# Substitutions in a minibinder against VCH-CASS1

A tryptophan sits on one of the helices of the binding site, among hydrophobic and charged side chains. It belongs to the target, the bacterial integron cassette protein VCH-CASS1, whose sequence here may represent a single domain.

Target: MPRSIADIGVLQQYIRGVLERAEHHAANVDEVLFALAGAVVWRKDDEHLEVMLRDGDMKNVLWVHVDGTRYAIAYDHVTQAIQVRRGSTHGPVLASFTNATPHRGIKAFFAGL

Starting 85-residue binder: SSVEKVKKFLKSKSKEEIDDFFIKKSEKLRDVKKRSPKSSKLLREYLVNLVTIAFFMKSDYDEDEEELEKFLDLEILEKILDEDD

Modelled complex:
Amino acid sequence: MPRSIADIGVLQQYIRGVLERAEHHAANVDEVLFALAGAVVWRKDDEHLEVMLRDGDMKNVLWVHVDGTRYAIAYDHVTQAIQVRRGSTHGPVLASFTNATPHRGIKAFFAGL
Amino acid sequence: SSVEKVKKFLKSKSKEEIDDFFIKKSEKLRDVKKRSPKSSKLLREYLVNLVTIAFFMKSDYDEDEEELEKFLDLEILEKILDEDD
């Protein structure tokens, strides 16, 4: 079940956890996380972010609303990339990001939302 | 002083300008990754602080500035801002 982050301290703990897990388990995407975070700050609607953590494991999913549309952002272990899906974790993949992705390419993707 | 410098910088920037700042810093910090484990840890804390304060300053989170100091390492943030000059 998604959890709304309404507290800045909870947000900080979430961000720290994402970065720590990427460093240990998803090193192919750890360099783009900050470009992604900046794009989210830029484009998100006023709603609080929603996250899902499950039993201290791999289900890091971030839901963000941009211009009234909901997107799910999550690491995909098969492709080893961060995927942006429309609607939910089962929605169509709109973008995939890795450390090979130009950081301004992430910005450009969010600009089109 | 340090606190005021960081707050003034972030309050003067739009959300898009903050994103541009993140892109610039991410590109700069990529070069230090893997060459220094100590720098990698500092990079992580640096960016945690940056993302957290960006969300606070440019979104509708309802915490005052005094609460912000409980969660941020402003010395690291000030160092980051000085590197941009």

Nothing here is measured: the structures are predicted, and each outcome rests on a computed interface score. Every candidate is made from and compared with the best design so far, called the reference. All substitutions are in the binder.

## S40K

What happens when Ser40, in helix 3, becomes lysine? The candidate is far inferior by the score. Ser40 has no steady target contact, yet with lysine the complex cannot be modelled reliably. The contacts do not explain this.

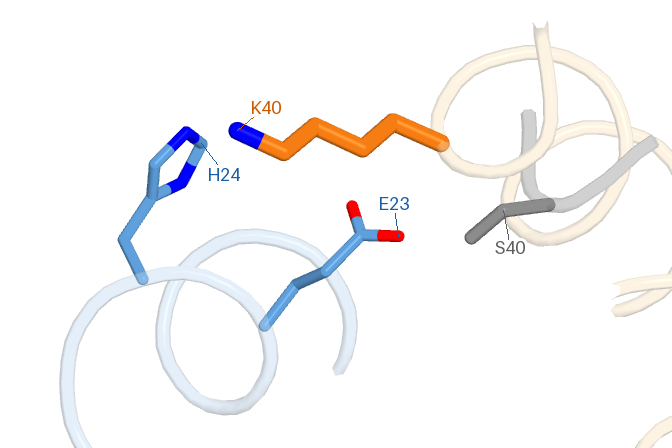
S40K is laid onto the reference pose near target Glu23 and His24, with the old side chain gray, the new one orange and target residues blue. Dashes in these pictures mark polar contacts in a single prediction; only those that persist from model to model count as bonds in the text.

## K33L

How does leucine fare in place of Lys33 in helix 2? It is far inferior. Lys33 forms salt bridges with target Asp30 and Glu31, while the candidate has no dependable binding pose. This acidic patch probably needs a positive partner.

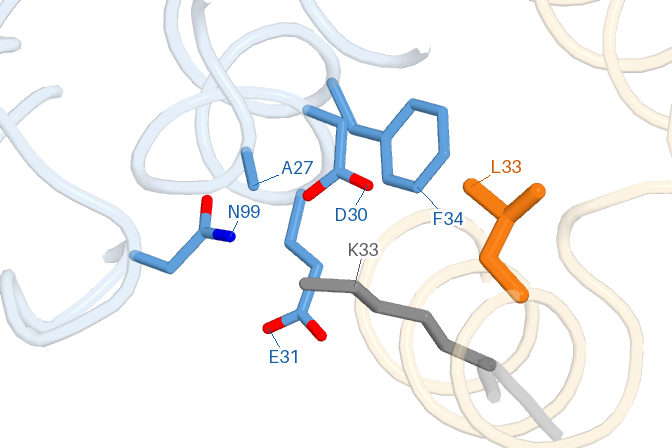
K33L is shown with target Asp30, Glu31 and Phe34.

## R44P

What does proline do at position 44 in helix 3? By the score, the result is far inferior. Arg44 lies against target Leu19 and pairs with Glu23; with proline, the binder's placement becomes uncertain. Proline lacks a backbone NH and may distort the helix.

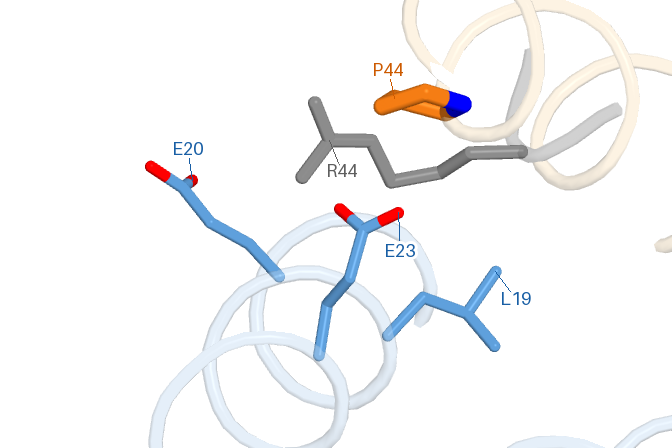
R44P is laid onto the reference pose beside target Leu19, Glu20 and Glu23.

## E27T

What follows when Glu27 in helix 2 becomes threonine? The score is essentially unchanged, and the reference stays. Glutamate rests against target His103, which threonine only grazes. That contact seems dispensable, though new ones elsewhere may compensate.

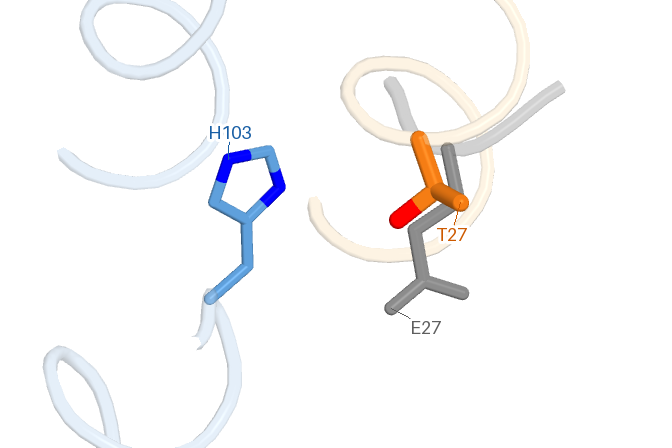
E27T is shown with target His103.

## S26A

How does removing the hydroxyl of Ser26 in helix 2 turn out? This candidate is superior and becomes the reference. Serine only brushes the target, whereas alanine settles against target Ala35 and His103. Binder Arg30 also gains a hydrogen bond to the backbone of target Asn99. A small, nonpolar, helix-favoring residue probably suits this close approach.

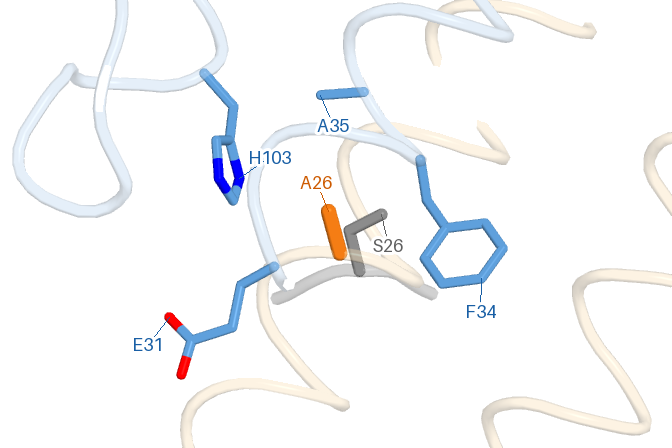
S26A is shown with target Glu31, Phe34, Ala35 and His103.

## D20S

What comes of serine at position 20 in helix 2? The score marks it as inferior. Asp20 forms a salt bridge with target Lys107, which neutral serine hardly reaches. Binder Asp19 picks up a bridge to that lysine, apparently without making up the loss.

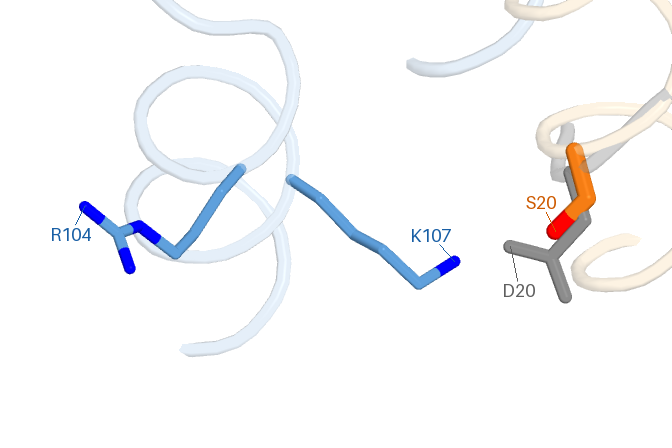
D20S is shown with target Arg104 and Lys107.

## K58I/Y61F

What if Lys58 in helix 3 becomes isoleucine and Tyr61 in the following loop becomes phenylalanine? The candidate is level with the reference and is not kept. Ile58 retains contact with target Val41 and adds Lys44. Phe61 touches target Ala6, Asp7 and Ile8, as tyrosine does, plus Ile5 and Leu11. More contacts need not mean stronger predicted binding.

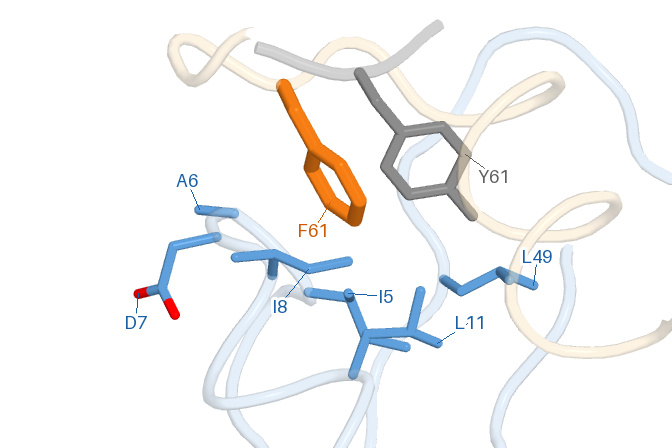
Y61F is shown with target Ile5, Ala6, Asp7, Ile8 and Leu11.

## F55L/E63T

How do leucine for Phe55 in helix 3 and threonine for loop residue Glu63 perform? Together they are inferior. Leu55 keeps target Leu11, Val41 and Leu49 but loses Val40 and Lys44. Thr63 removes a like charge near target Asp7 but gives up a hydrogen bond to the Ile8 backbone. Either substitution could be responsible.

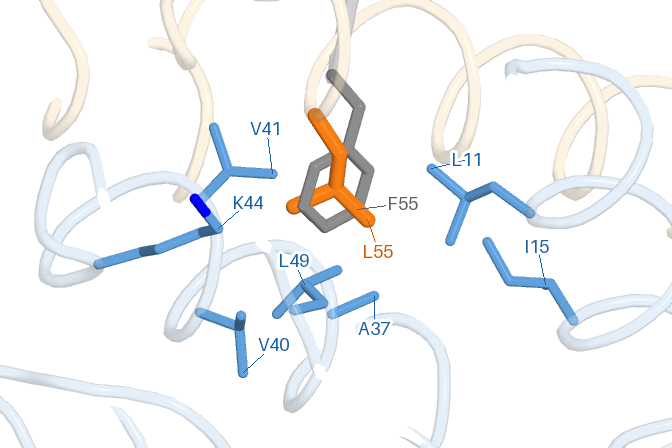
F55L is shown with target Leu11, Val40, Val41, Lys44 and Leu49.

## E27P/Y61H

What results from proline at 27 in helix 2 with histidine at 61 in the loop? The pair is far inferior by the score. In the reference, Glu27 skims target His103 and Tyr61 covers Ala6, Asp7 and Ile8; the candidate cannot be placed with confidence. Since threonine is tolerated at 27, helix disruption by proline is plausible, but histidine may contribute.

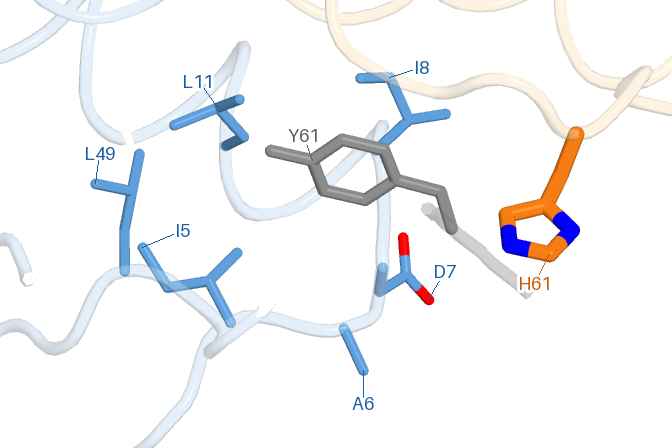
Y61H is laid onto the reference pose near target Ala6, Asp7 and Ile8.

## E16R

What does reversing the charge of Glu16 in helix 2 do? It gives an inferior candidate. Glutamate leans on target Trp42 and forms a salt bridge with Lys107. Arginine loses both and brings positive charge near the lysine, where repulsion is likely.

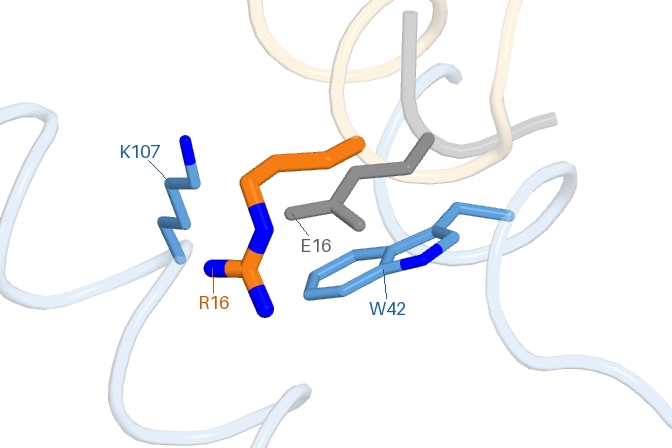
E16R is shown with target Trp42 and Lys107.

## R44I/T52L

How does helix 3 take isoleucine at 44 and leucine at 52? The candidate is superior by the score and is carried forward as the reference. Position 44 trades salt bridges with target Glu23 and Asp30 for packing against Leu19 and Phe34, while binder Lys41 takes over Glu23. Leu52 lacks threonine's hydrogen bond to target Gln12 but adds Leu11 to its contacts with Ile8 and Gln12. Better hydrophobic coverage may explain the gain, though neither substitution is tested alone.

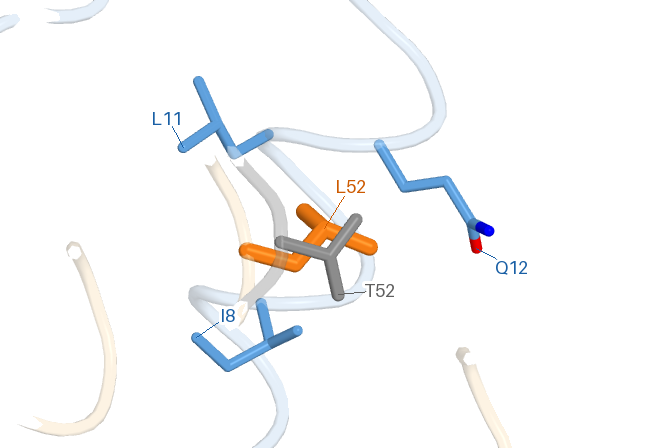
T52L is shown with target Ile8, Leu11 and Gln12.

## L47W

What happens when Leu47 in helix 3 grows to tryptophan? The outcome is far inferior. Leucine touches target Phe34; tryptophan also reaches Leu19 and Ala37, but binder Val48 loses Phe34. The large ring may crowd an already fitted surface.

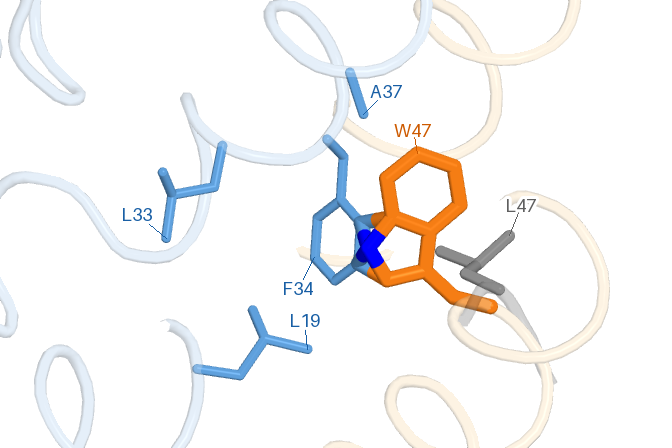
L47W is shown with target Leu19, Phe34 and Ala37.

## F71R

How does arginine compare with Phe71 in helix 4? It is inferior by the score. Phenylalanine lies over target Ile5 and Gly9, with a backbone hydrogen bond to Gln12. Arginine still bonds to Gln12 but loses the nonpolar packing, the likely cost.

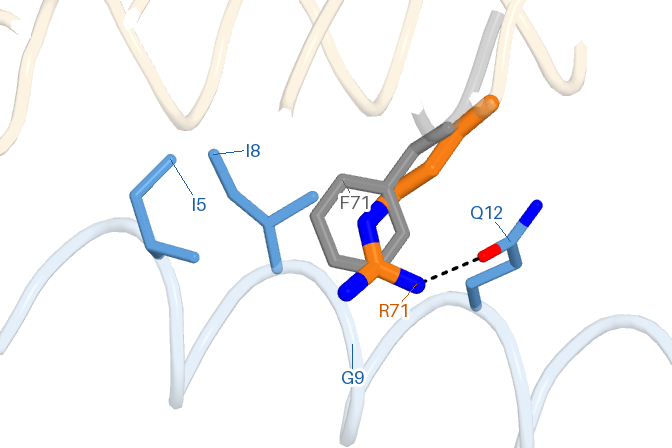
F71R is shown with target Ile5, Gly9 and Gln12.

## F55S/E63M

What follows from serine at 55 in helix 3 and methionine at 63 in the loop? This combination is far inferior. No trustworthy pose emerges. In the reference, Glu63 has no steady target contact, while Phe55 fills a pocket including target Ile8, Leu11, Val41 and Leu49. Emptying that pocket is the likelier cause, although the two effects are not separated.

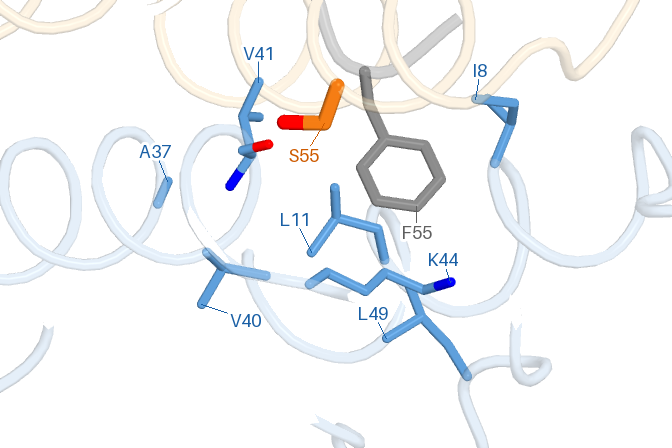
F55S is laid onto the reference pose among target Ile8, Leu11, Val41 and Leu49.

## I23V/E63M

What if that methionine instead accompanies valine for Ile23 in helix 2? By the score, the candidate is far inferior. Ile23 spans target His103, Arg104 and Lys107, but valine reaches only His103. Met63 gains contact with target Ile8. The shorter reach at 23 may matter, yet methionine appears only in far inferior candidates and remains suspect.

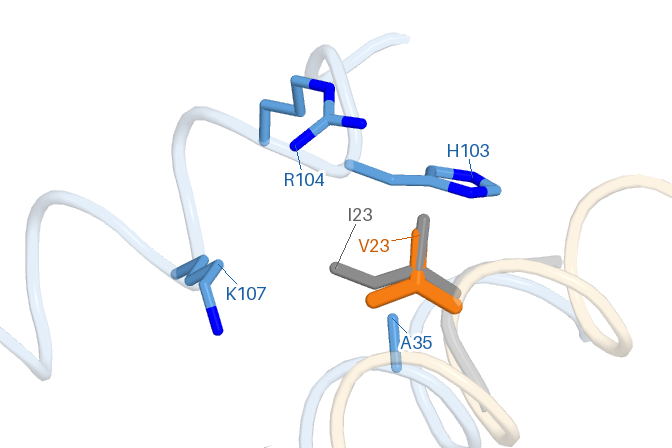
I23V is shown with target His103, Arg104 and Lys107.

## V48I

What does one more carbon do at Val48 in helix 3? The score is about even, so the reference stands. Isoleucine keeps target Phe34 and adds Ile15 and Arg16. Meanwhile binder Lys41 loses target Glu23 and binder Ile44 loses target Leu19, perhaps cancelling the gain.

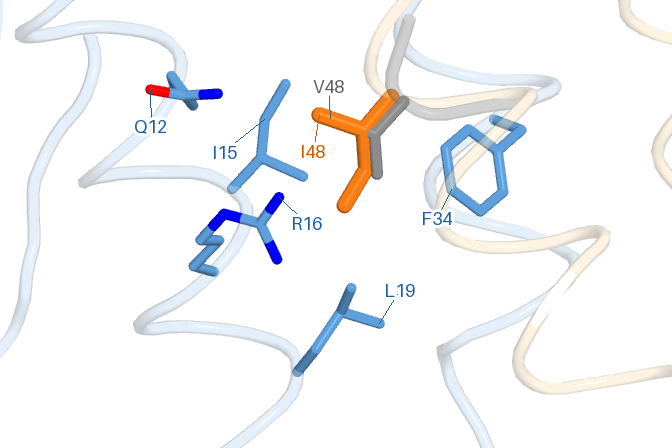
V48I is shown with target Ile15, Arg16 and Phe34.

## L29I

How does swapping Leu29 in helix 2 for its isomer turn out? Isoleucine is far inferior. Both residues contact target Glu31 and Phe34, though binder Ala26 loses target His103. The contacts explain little; branching next to the backbone may disturb the helix's fit.

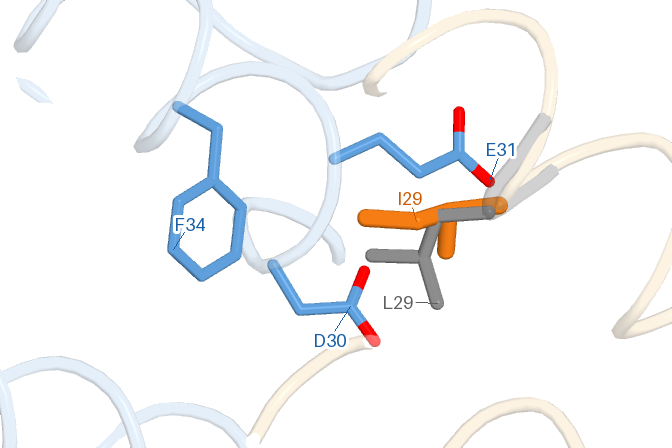
L29I is shown with target Asp30, Glu31 and Phe34.

## R30I

What happens when Arg30 in helix 2 becomes isoleucine? The score rates the candidate far inferior. Arginine forms a salt bridge with target Glu31 and hydrogen bonds to His103 and the Asn99 backbone. Isoleucine offers only packing against target Glu31, Phe34 and His103. The pose shifts, and binder Glu16 loses target Trp42 and Lys107.

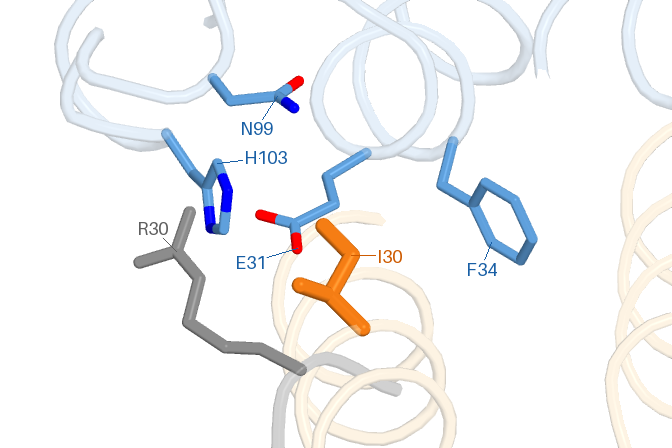
R30I is shown with target Glu31, Phe34, Asn99 and His103.

## R30V

How does the smaller valine do at the same position? It is far inferior to the reference. Valine touches target Glu31 and Phe34 without arginine's polar bonds, and the pose again moves. Both results suggest that those bonds help hold helix 2 in position.

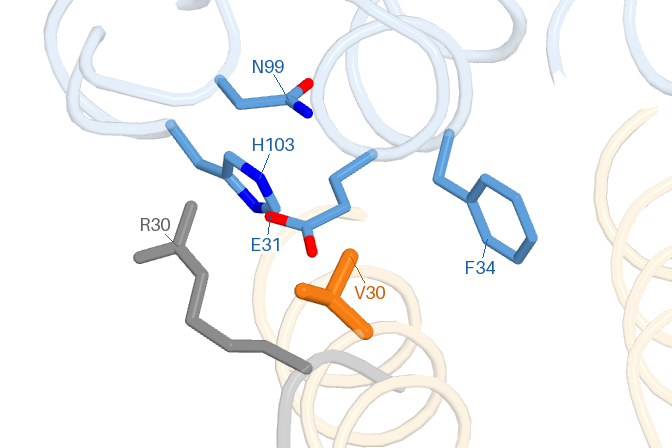
R30V is shown with target Glu31, Phe34, Asn99 and His103.

## S26A/R44I/T52L

The best design overall carries these three substitutions. It is far superior to the start by the score, and its interface is predicted with confidence.

Final sequence: SSVEKVKKFLKSKSKEEIDDFFIKKAEKLRDVKKRSPKSSKLLIEYLVNLVLIAFFMKSDYDEDEEELEKFLDLEILEKILDEDD

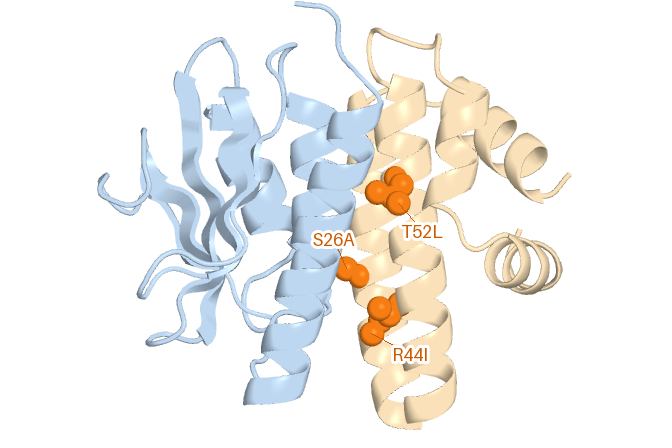
The final complex shows the target in pale blue, the binder in pale orange and the side chains that differ from the start as orange spheres.

## What this target wants

Along binder helix 2, the predictions favor matched charges: acidic Glu16 and Asp20 facing target Lys107, and basic Arg30 and Lys33 at the target's Asp30 and Glu31 patch. Between them, they favor a small alanine at 26, leucine at 29 and, less certainly, isoleucine at 23.

Along helices 3 and 4, they favor hydrophobic side chains of fitting size. Binder Ile44, Leu47 and valine or isoleucine at 48 surround target Phe34, while Leu52 and Phe71 cover the target's first helix. Phe55 fills the pocket by target Leu11 and Val41. The evidence for 44, 52 and 55 comes largely from paired substitutions.

The predictions disfavor proline in the contacting helices, lost or reversed charges at 16, 20, 30 and 33, lysine at 40, tryptophan at 47 and arginine at 71. Even a conservative swap or an added contact can accompany weaker predicted binding.